Mutating an antibody Fv against a DUF2794 domain-containing protein

The starting design was an antibody Fv that lay across several strands and loops of a DUF2794 domain-containing protein from Alphaproteobacteria.

Target sequence: MSHMNVTRKQTKAFYFSRAELSVILSAYATRVANSDWRDYALDHIANCAIFSIFRHTHEQPLFTIEKHRQKGKDKALFMLRDRQKILFKGTKLSDLISYLHRLPRLVK

Starting design: VH: EVKLVESGGGLVQPGGSLKLSCAASGITLSNHYMSWVRQTPEKRLEWVAYISYDGDLIYYPDTVKGRFTISRDNAKNSLYLQMSSLRSEDTAMYYCARPAYGLSSSSRSAVWGAGTTVTVSS VL: DIQMTQSPSSLSASLGGKVTITCKASQDISFILAWYQHKPGKGPRLLIQYSSTLLPDIPSRFTGSGSGRDYSFSISNLEPEDIAIYYCLQYAGDLTFGGGTQLEIK

Structure prediction before any mutation:
Amino acid sequence: MSHMNVTRKQTKAFYFSRAELSVILSAYATRVANSDWRDYALDHIANCAIFSIFRHTHEQPLFTIEKHRQKGKDKALFMLRDRQKILFKGTKLSDLISYLHRLPRLVK
Amino acid sequence: EVKLVESGGGLVQPGGSLKLSCAASGITLSNHYMSWVRQTPEKRLEWVAYISYDGDLIYYPDTVKGRFTISRDNAKNSLYLQMSSLRSEDTAMYYCARPAYGLSSSSRSAVWGAGTTVTVSS
Amino acid sequence: DIQMTQSPSSLSASLGGKVTITCKASQDISFILAWYQHKPGKGPRLLIQYSSTLLPDIPSRFTGSGSGRDYSFSISNLEPEDIAIYYCLQYAGDLTFGGGTQLEIK
């Protein structure tokens, strides 16, 4: 009877889980070793958690990994953005990370 | 050398309007999430507006939603808070801020201005 | 909103002593909590982010800890310049501050 109209308590906190953050930081650490990524920041806004990846601390992010709460759905939406567009959308962080690993490296 | 300077505070009657400005130097505001935060006469800190670095995400608490509008002007490296339908409970010191990060791989300081005072009195 | 209950509201202690301030969240905030110091005439100063990570140039006598809903902040070896109001901030959702703790030196 999953269709019964039962009021659920919606959690007000929305963040990357410990496991999700571990996966993101591992992917970040791999690319830092190759000199593409130099800095990161983690921010939280209502219904959205954002991991920003920087080439230089004072520039706009190269990429953001975003976790969005979806209205009326159990699963979060993960997005990868660059400075211009959404590069990936999906409900599995692992798929986003796979996509991210396939992106071309920036060579200095 | 990073500085945030708020201005535009003053005395205003209930129901009135006021626009706060925040001029930044030493940083490019469009690269940062920014907030307006206020300290009440009772010394409580309350968030009043939040804007993402690219402007796509803007949030307000229910206490000010529909009355306050955060915006920015990238050409002037400035952040704004348009306040309308002001109430006595909006009396506070208003700060332009980048309050906290969760994690960072480098030293990223929170940056706060010294504030501008808004007094709403009948 | 995630409610933050900060205790105590005021605190009096001796120079060289240690104080502890607590914040309890109304739900799990997974370490997404900061501690601020606020002195009259200045903007708030961030001391600790992500529950326990000290900002640069913050002395190690400031410490933070906790998990889940329960977080603590301590100052050891109290100095006169530590007189201030201290606030926790959760940023796991909408930003919410604790009610503040006024620290006085007796």
């Amino acid at each position: 009877m999953s269709h019964m109209n039962v009021t659920r308590k919606q959690t007000k906190a929305f963040y990357f889980s410990r496991a999700e953050l571990s996966v993101i930081l591992s992917a970040y650490a791999t690319r830092v070793a190759n000199s593409d990524w130099r800095d990161y920041a983690l921010d939280h806004i209502a219904n959205c958690a954002i991991f920003s990846i920087f080439r230089h601390t004072h520039e706009q992010p190269l990429f953001t990994i975003e976790k969005h709460r979806q209205k009326g759905k159990d699963k979060a939406l993960f997005m990868l953005r660059d400075r211009q567009k959404i590069l990936f959308k999906g409900t599995k962080l692992s798929d986003l990370i796979s996509y991210l690993h396939r992106l071309p490296r920036l060579v200095k | 050398e990073v500085k945030l300077v708020e201005s535009g505070g003053g005395l205003v009657q209930p129901g009135g309007s006021l626009k706060l400005s925040c001029a930044a130097s030493g940083i490019t505001l469009s690269n940062h999430y920014m907030s307006w935060v206020r300290q009440t006469p009772e010394k409580r800190l309350e968030w009043v507006a939040y804007i993402s670095y690219d402007g796509d995400l803007i949030y307000y608490p229910d206490t000010v939603k529909g009355r306050f509008t955060i915006s920015r002007d990238n050409a002037k490296n400035s952040l704004y808070l348009q306040m309308s339908s002001l109430r006595s409970e909006d009396t506070a010191m208003y700060y332009c801020a980048r309050p906290a990060y969760g994690l960072s791989s480098s030293s990223r300081s929170a940056v706060w201005g010294a504030g501008t005072t808004v007094t709403v009195s009948s | 909103d995630i409610q933050m209950t900060q205790s105590p509201s005021s605190l009096s202690a001796s120079l060289g002593g240690k104080v502890t301030i607590t914040c309890k969240a109304s739900q799990d905030i997974s370490f997404i909590l900061a501690w601020y110091q606020h002195k009259p005439g200045k903007g708030p100063r961030l001391l600790i982010q992500y529950s326990s990570t000290l900002l640069p140039d913050i002395p190690s006598r400031f410490t933070g800890s906790g998990s889940g809903r329960d977080y603590s902040f301590s100052i050891s070896n109290l100095e006169p310049e530590d007189i201030a109001i201290y606030y926790c901030l959760q940023y796991a959702g909408d930003l919410t501050f604790g009610g503040g703790t006024q620290l006085e030196i007796k």

Residues are numbered sequentially along each chain, not by an antibody convention. Heavy-chain CDR-H3 ran beside the target's D39–D43 strand, pairing backbones with L42 and forming a salt bridge to D39. CDR-H1 reached the target's H58–Q60 loop, three heavy-chain tyrosines surrounded target I45, and the light chain met target K12–Y15. All structures and changes in binding described here came from computation, not measurement.

(1) Heavy-chain S30->R and N31->S, both in CDR-H1, were favored by the calculation. S30 had only brushed target Q60, whereas the longer arginine lay against it. N31 had hydrogen-bonded to the backbone of target H58 and Q60; serine bonded to the T57 backbone instead and added contact with F54. A better fit to this loop may have outweighed the loss of a salt bridge between heavy-chain D56 and target R81. Both mutations entered the working design.

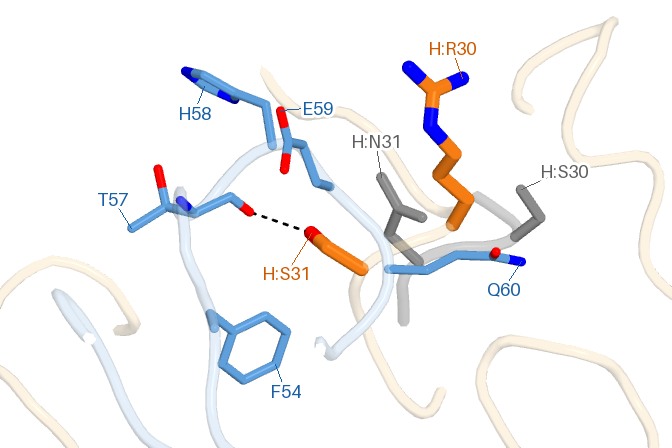
Heavy-chain S30->R and N31->S with target F54 and T57–Q60, showing old side chains in gray, new ones in orange and target residues in blue. The close-ups each come from a single predicted structure, whose polar contacts are dashed; the description keeps to bonds found in a majority of the models.

(2) With heavy-chain G102->Y and light-chain D28->I, predicted affinity was essentially unchanged. The CDR-H3 glycine had by now only grazed target L42, while tyrosine paired backbones with it and rested against L21 and H44. Light-chain position 28 stayed peripheral. The contacts did not explain why the added surface brought no benefit, and neither mutation was kept.

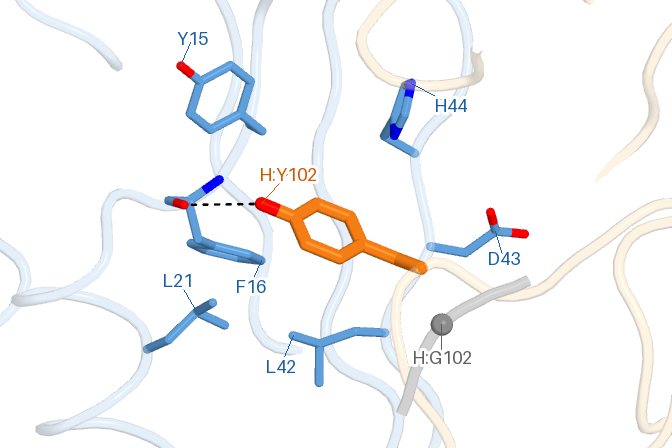
Heavy-chain G102->Y among target Y15, F16, L21 and L42–H44.

(3) Heavy-chain T28->R, Y59->V, L103->Y and R108->I made the Fv far less likely to bind, by the model. The original residues had met target H58, I45 and A46, L21 and L42, and D39 and F54, respectively. Isoleucine could not replace the R108 salt bridge to target D39, but the variant had no reliable placement from which to judge individual mutations. It was discarded.

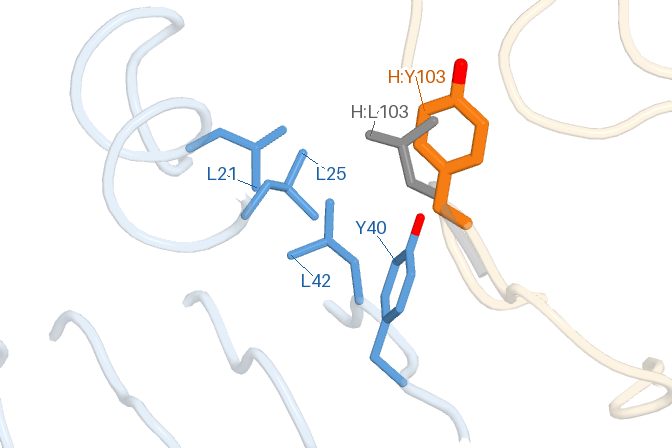
Heavy-chain L103->Y near target L21, L25, Y40 and L42.

(4) The calculation strongly disfavored heavy-chain Y53->E with L103->Q. Y53 in CDR-H2 had leaned on target Q60 and P61, and L103 on the leucines L21 and L42. Charged and polar replacements plausibly suited these surfaces poorly, although no dependable complex emerged to confirm this. The working design was unchanged.

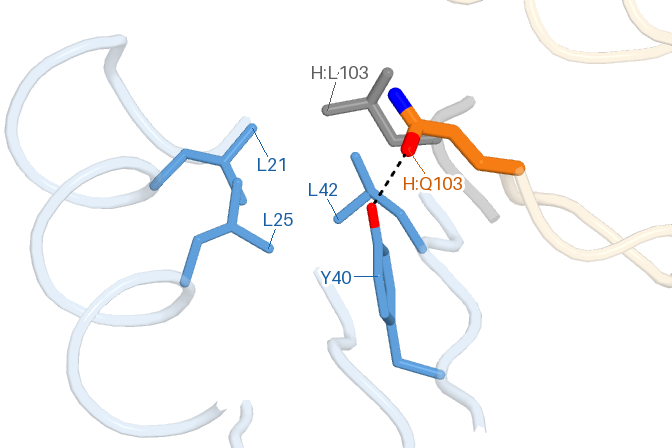
Heavy-chain L103->Q with target L21, L25, Y40 and L42.

(5) For heavy-chain Y53->S and light-chain Y50->N, predicted affinity was much lower. Light-chain Y50 had scarcely reached target L21, while heavy-chain Y53 had covered Q60 and P61. Neither replacement kept a stable contact, and the Fv shifted, with heavy-chain S31 leaving target H58 and E59. Losing the heavy-chain ring seemed the likelier cause, and both mutations were dropped.

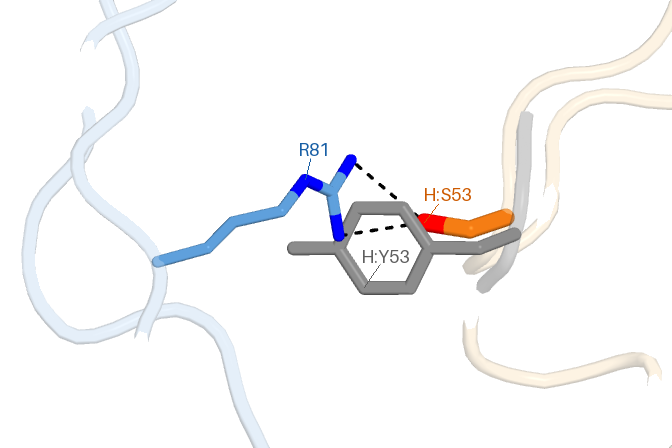
Heavy-chain Y53->S and target R81, with the earlier binder superposed on the variant.

(6) Heavy-chain R30->S, S31->N, A100->L and Y101->A were heavily disfavored by the calculation. The first two restored the starting CDR-H1, which here lost nearly all contact with the target's T57–Q60 loop. L100 newly reached target I45, while alanine retained only a trace of Y101's light contact with L42–H44. The Fv was displaced, so no single cause could be separated, and the set was rejected.

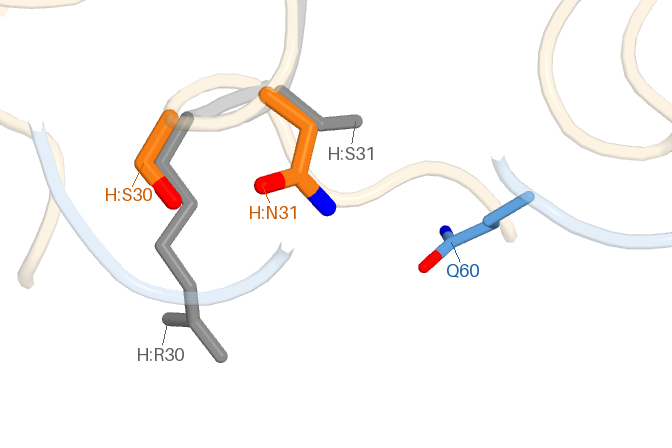
Heavy-chain R30->S and S31->N with target Q60, the earlier binder overlaid on the variant.

(7) Combining heavy-chain S31->M and Y53->W with light-chain F31->W and G93->L gave lower predicted affinity. The Fv bound differently in the model: heavy-chain positions 31 and 53 left the target's T57–P61 loop for R81–I86. Light-chain position 31 lost target R18, and L93 met T11 and R69. The four larger side chains may not have fitted the previous arrangement, and none was retained.

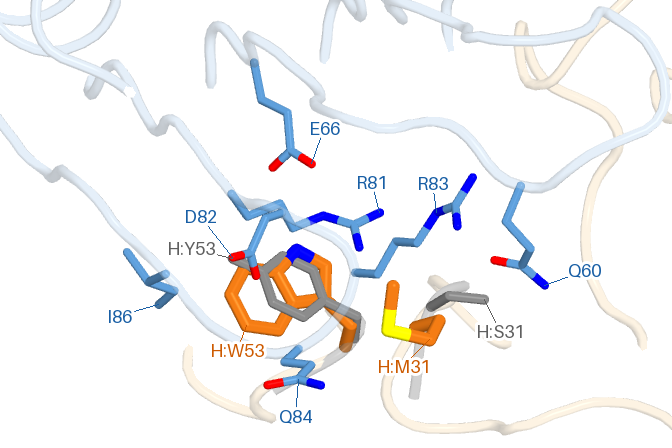
Heavy-chain S31->M and Y53->W near target Q60, E66, R81–Q84 and I86, with the two designs superposed.

(8) By the model, heavy-chain L57->H and P99->I left the Fv less likely to bind. L57 in CDR-H2 had skimmed target C48, I50 and H68; the more polar histidine skimmed E66, H68 and R81. I99 just reached target D43, where proline had made no lasting contact. These faint changes did not account for the decline, and the pair was set aside.

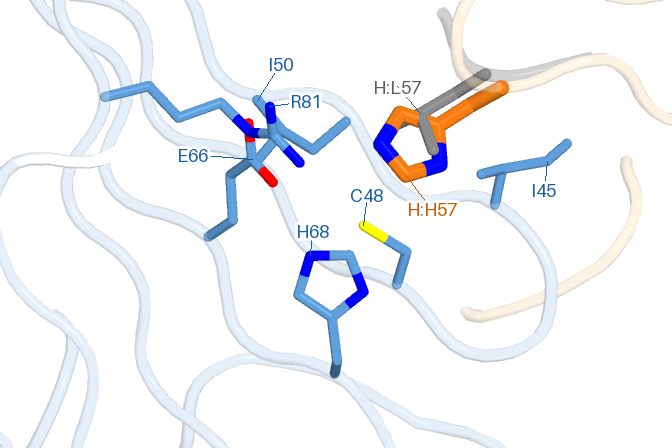
Heavy-chain L57->H amid target I45, C48, I50, E66, H68 and R81.

(9) Predicted affinity fell sharply with heavy-chain Y33->F and R108->W and light-chain I32->K and G93->R. Heavy-chain Y33, beside target D43 and I50, lost its hydroxyl, and position 108 lost the charge that paired with D39. The light chain gained positive charges at position 32, previously against target Y15 and H44, and at position 93, near K12. Any of these could have mattered, since the complex could not be modelled with confidence. None was carried forward.

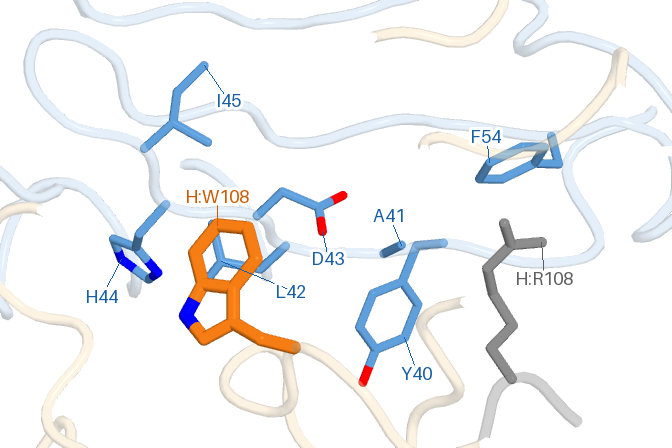
Heavy-chain R108->W, drawn in the earlier design's pose, with target Y40–I45 and F54.

(10) Heavy-chain Y50->D, Y53->H, S104->Y and S107->V were strongly disfavored by the calculation. Y50 had hydrogen-bonded to target D43 and covered I45, so an aspartate there risked repelling D43. Y53 had lain on target Q60 and P61, S104 had fitted against A41, and S107 had bonded to D39, which a valine side chain cannot do. No trustworthy pose was available to test these explanations, and the working design stood.

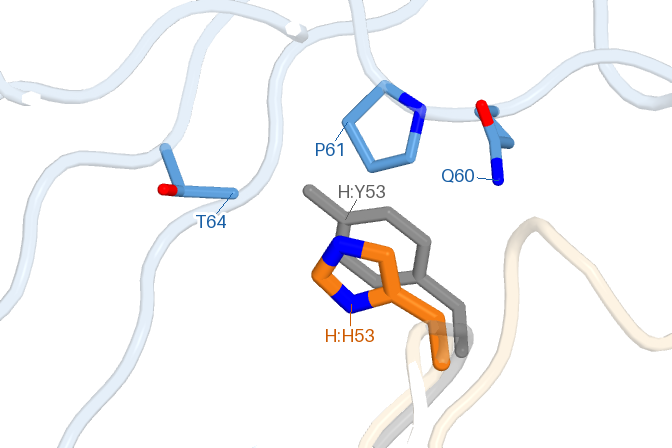
Heavy-chain Y53->H, placed in the earlier design's pose, beside target Q60, P61 and T64.

(11) Heavy-chain D54->N, D56->Q, P99->L and G102->S yielded higher predicted affinity. Where glycine had grazed target L42, S102 paired backbones with it and hydrogen-bonded to H44. N54 and Q56, now uncharged, approached the target's R81–Q84 segment, while position 99 still made no steady contact. The H44 bond may have helped, since tyrosine had made the same backbone pairing in trial 2 without a gain, but serine was not tested alone. All four joined the working design.

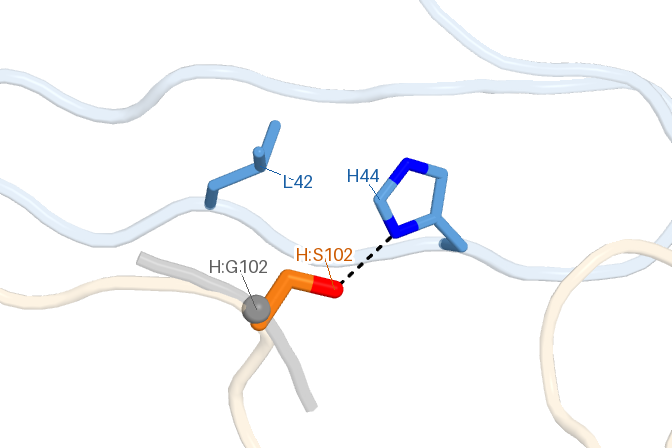
Heavy-chain G102->S beside target L42 and H44.

(12) The calculation was indifferent to heavy-chain A100->G with light-chain L95->P. Glycine gave up a marginal contact with target D43, and the CDR-L3 proline covered I45 as leucine had. Light-chain D94 gained a hydrogen bond to the target A46 backbone, while heavy-chain L57 left H68. These small exchanges perhaps cancelled, and the pair was not adopted.

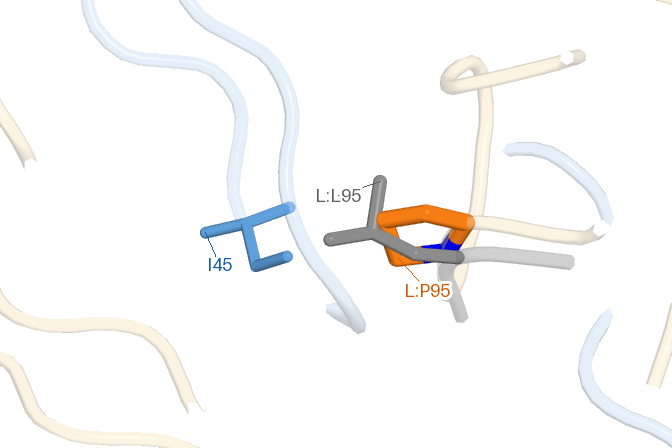
Light-chain L95->P next to target I45.

(13) After heavy-chain Y101->I and L103->D, the Fv was less likely to bind, by the model. Y101 had lain over target A41 and D43, and L103 had met L42 through both side chain and backbone. The replacements made only glancing contacts, with target L42 and Y40 respectively, and heavy-chain S102 lost its bond to H44. CDR-H3 appeared to have loosened from the strand, perhaps partly because aspartate suited a hydrophobic site poorly. Both were rejected.

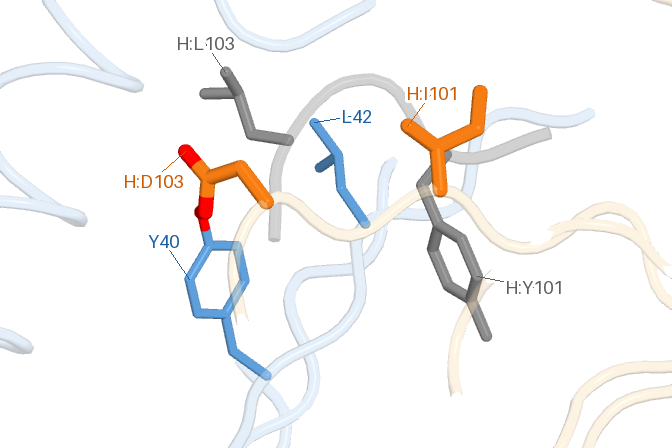
Heavy-chain Y101->I and L103->D with target Y40 and L42, the earlier binder overlaid on the variant.

(14) Heavy-chain R98->N with light-chain L95->P was favored by the calculation. Asparagine gave up the R98 salt bridge to target D43, which gained a hydrogen bond from heavy-chain Y50. Proline again covered target I45, and light-chain D94 again bonded to A46. Comparison with trial 12 hinted that R98->N contributed, although the proline's partner mutation differed. The salt bridge was evidently dispensable, and both mutations were kept.

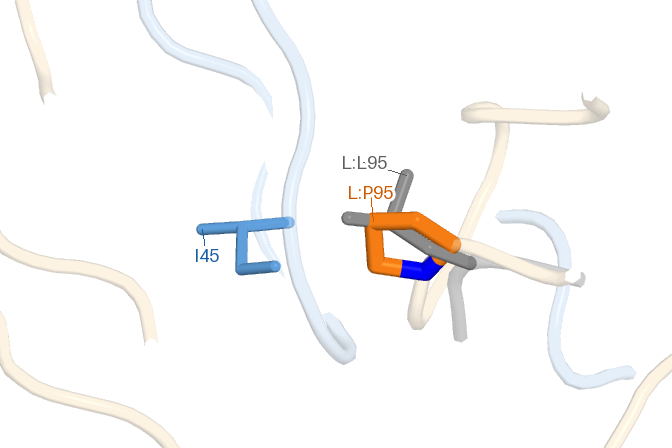
Light-chain L95->P with target I45.

(15) Predicted affinity was higher with heavy-chain A100->G and light-chain Y50->K. Neither original residue had held a steady contact; G100 only brushed target D43, and K50 stayed clear. Nearby, heavy-chain Y101 gained contact with target L42, S102 added a hydrogen bond to its backbone, and L103 reached Y40. The effect was probably indirect, through a resettling of CDR-H3, but A100->G had brought no gain in the context of trial 12 and could not be credited alone. Both were retained.

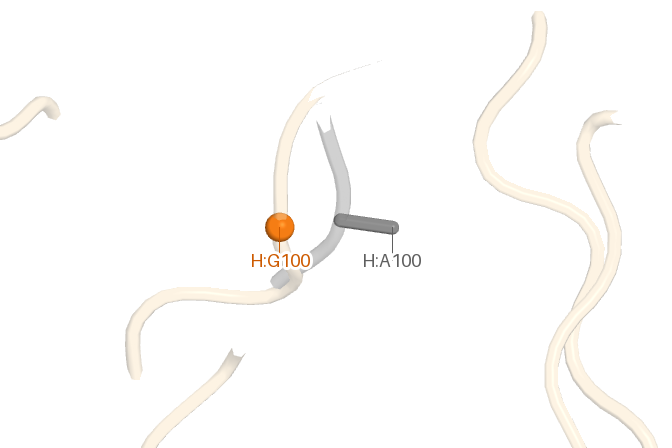
Close-up of heavy-chain A100->G.

The best design was that of trial 15, with a confidently modelled interface and a predicted affinity far above that of the start. It carried heavy-chain S30->R, N31->S, D54->N, D56->Q, R98->N, P99->L, A100->G and G102->S, and light-chain Y50->K and L95->P.

Final design: VH: EVKLVESGGGLVQPGGSLKLSCAASGITLRSHYMSWVRQTPEKRLEWVAYISYNGQLIYYPDTVKGRFTISRDNAKNSLYLQMSSLRSEDTAMYYCANLGYSLSSSSRSAVWGAGTTVTVSS VL: DIQMTQSPSSLSASLGGKVTITCKASQDISFILAWYQHKPGKGPRLLIQKSSTLLPDIPSRFTGSGSGRDYSFSISNLEPEDIAIYYCLQYAGDPTFGGGTQLEIK

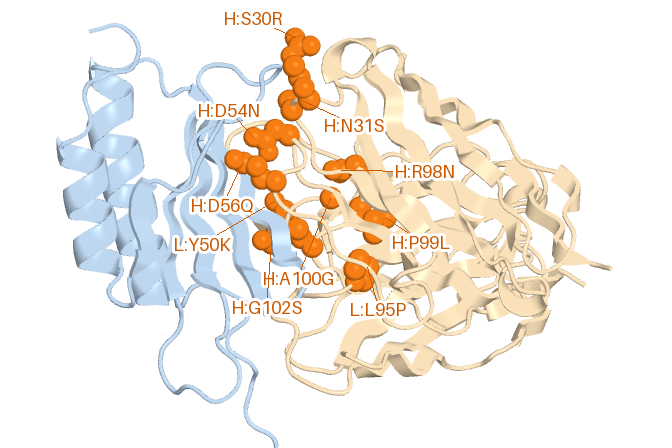
The whole final complex, with the target pale blue, the binder pale orange and side chains that differ from the start as orange spheres.

Although mutations were always tested in groups, the predictions favored a recognizable interface, centered on CDR-H3 paired with the target's D39–H44 stretch. In the heavy chain, this meant an aromatic Y101 over target A41–D43, a small polar S102 bonding to H44, and an aliphatic L103 against L21, Y40 and L42. Heavy-chain S105, S106 and positively charged R108 complemented target D39. Heavy-chain tyrosines 33, 50 and 59 covered target D43, I45 and A46, and Y53 spanned S52, F54 and P61. Long R30 and small S31 held the target's T57–Q60 loop, while neutral N54 and Q56 bonded to the backbone of target R83 and D82. The light chain contributed little direct contact beyond D94 at target A46.

The predictions disfavored every combination that replaced heavy-chain Y53, Y101, L103 or R108. They also argued against an acidic residue facing target D43 and against enlarging several interface side chains at once.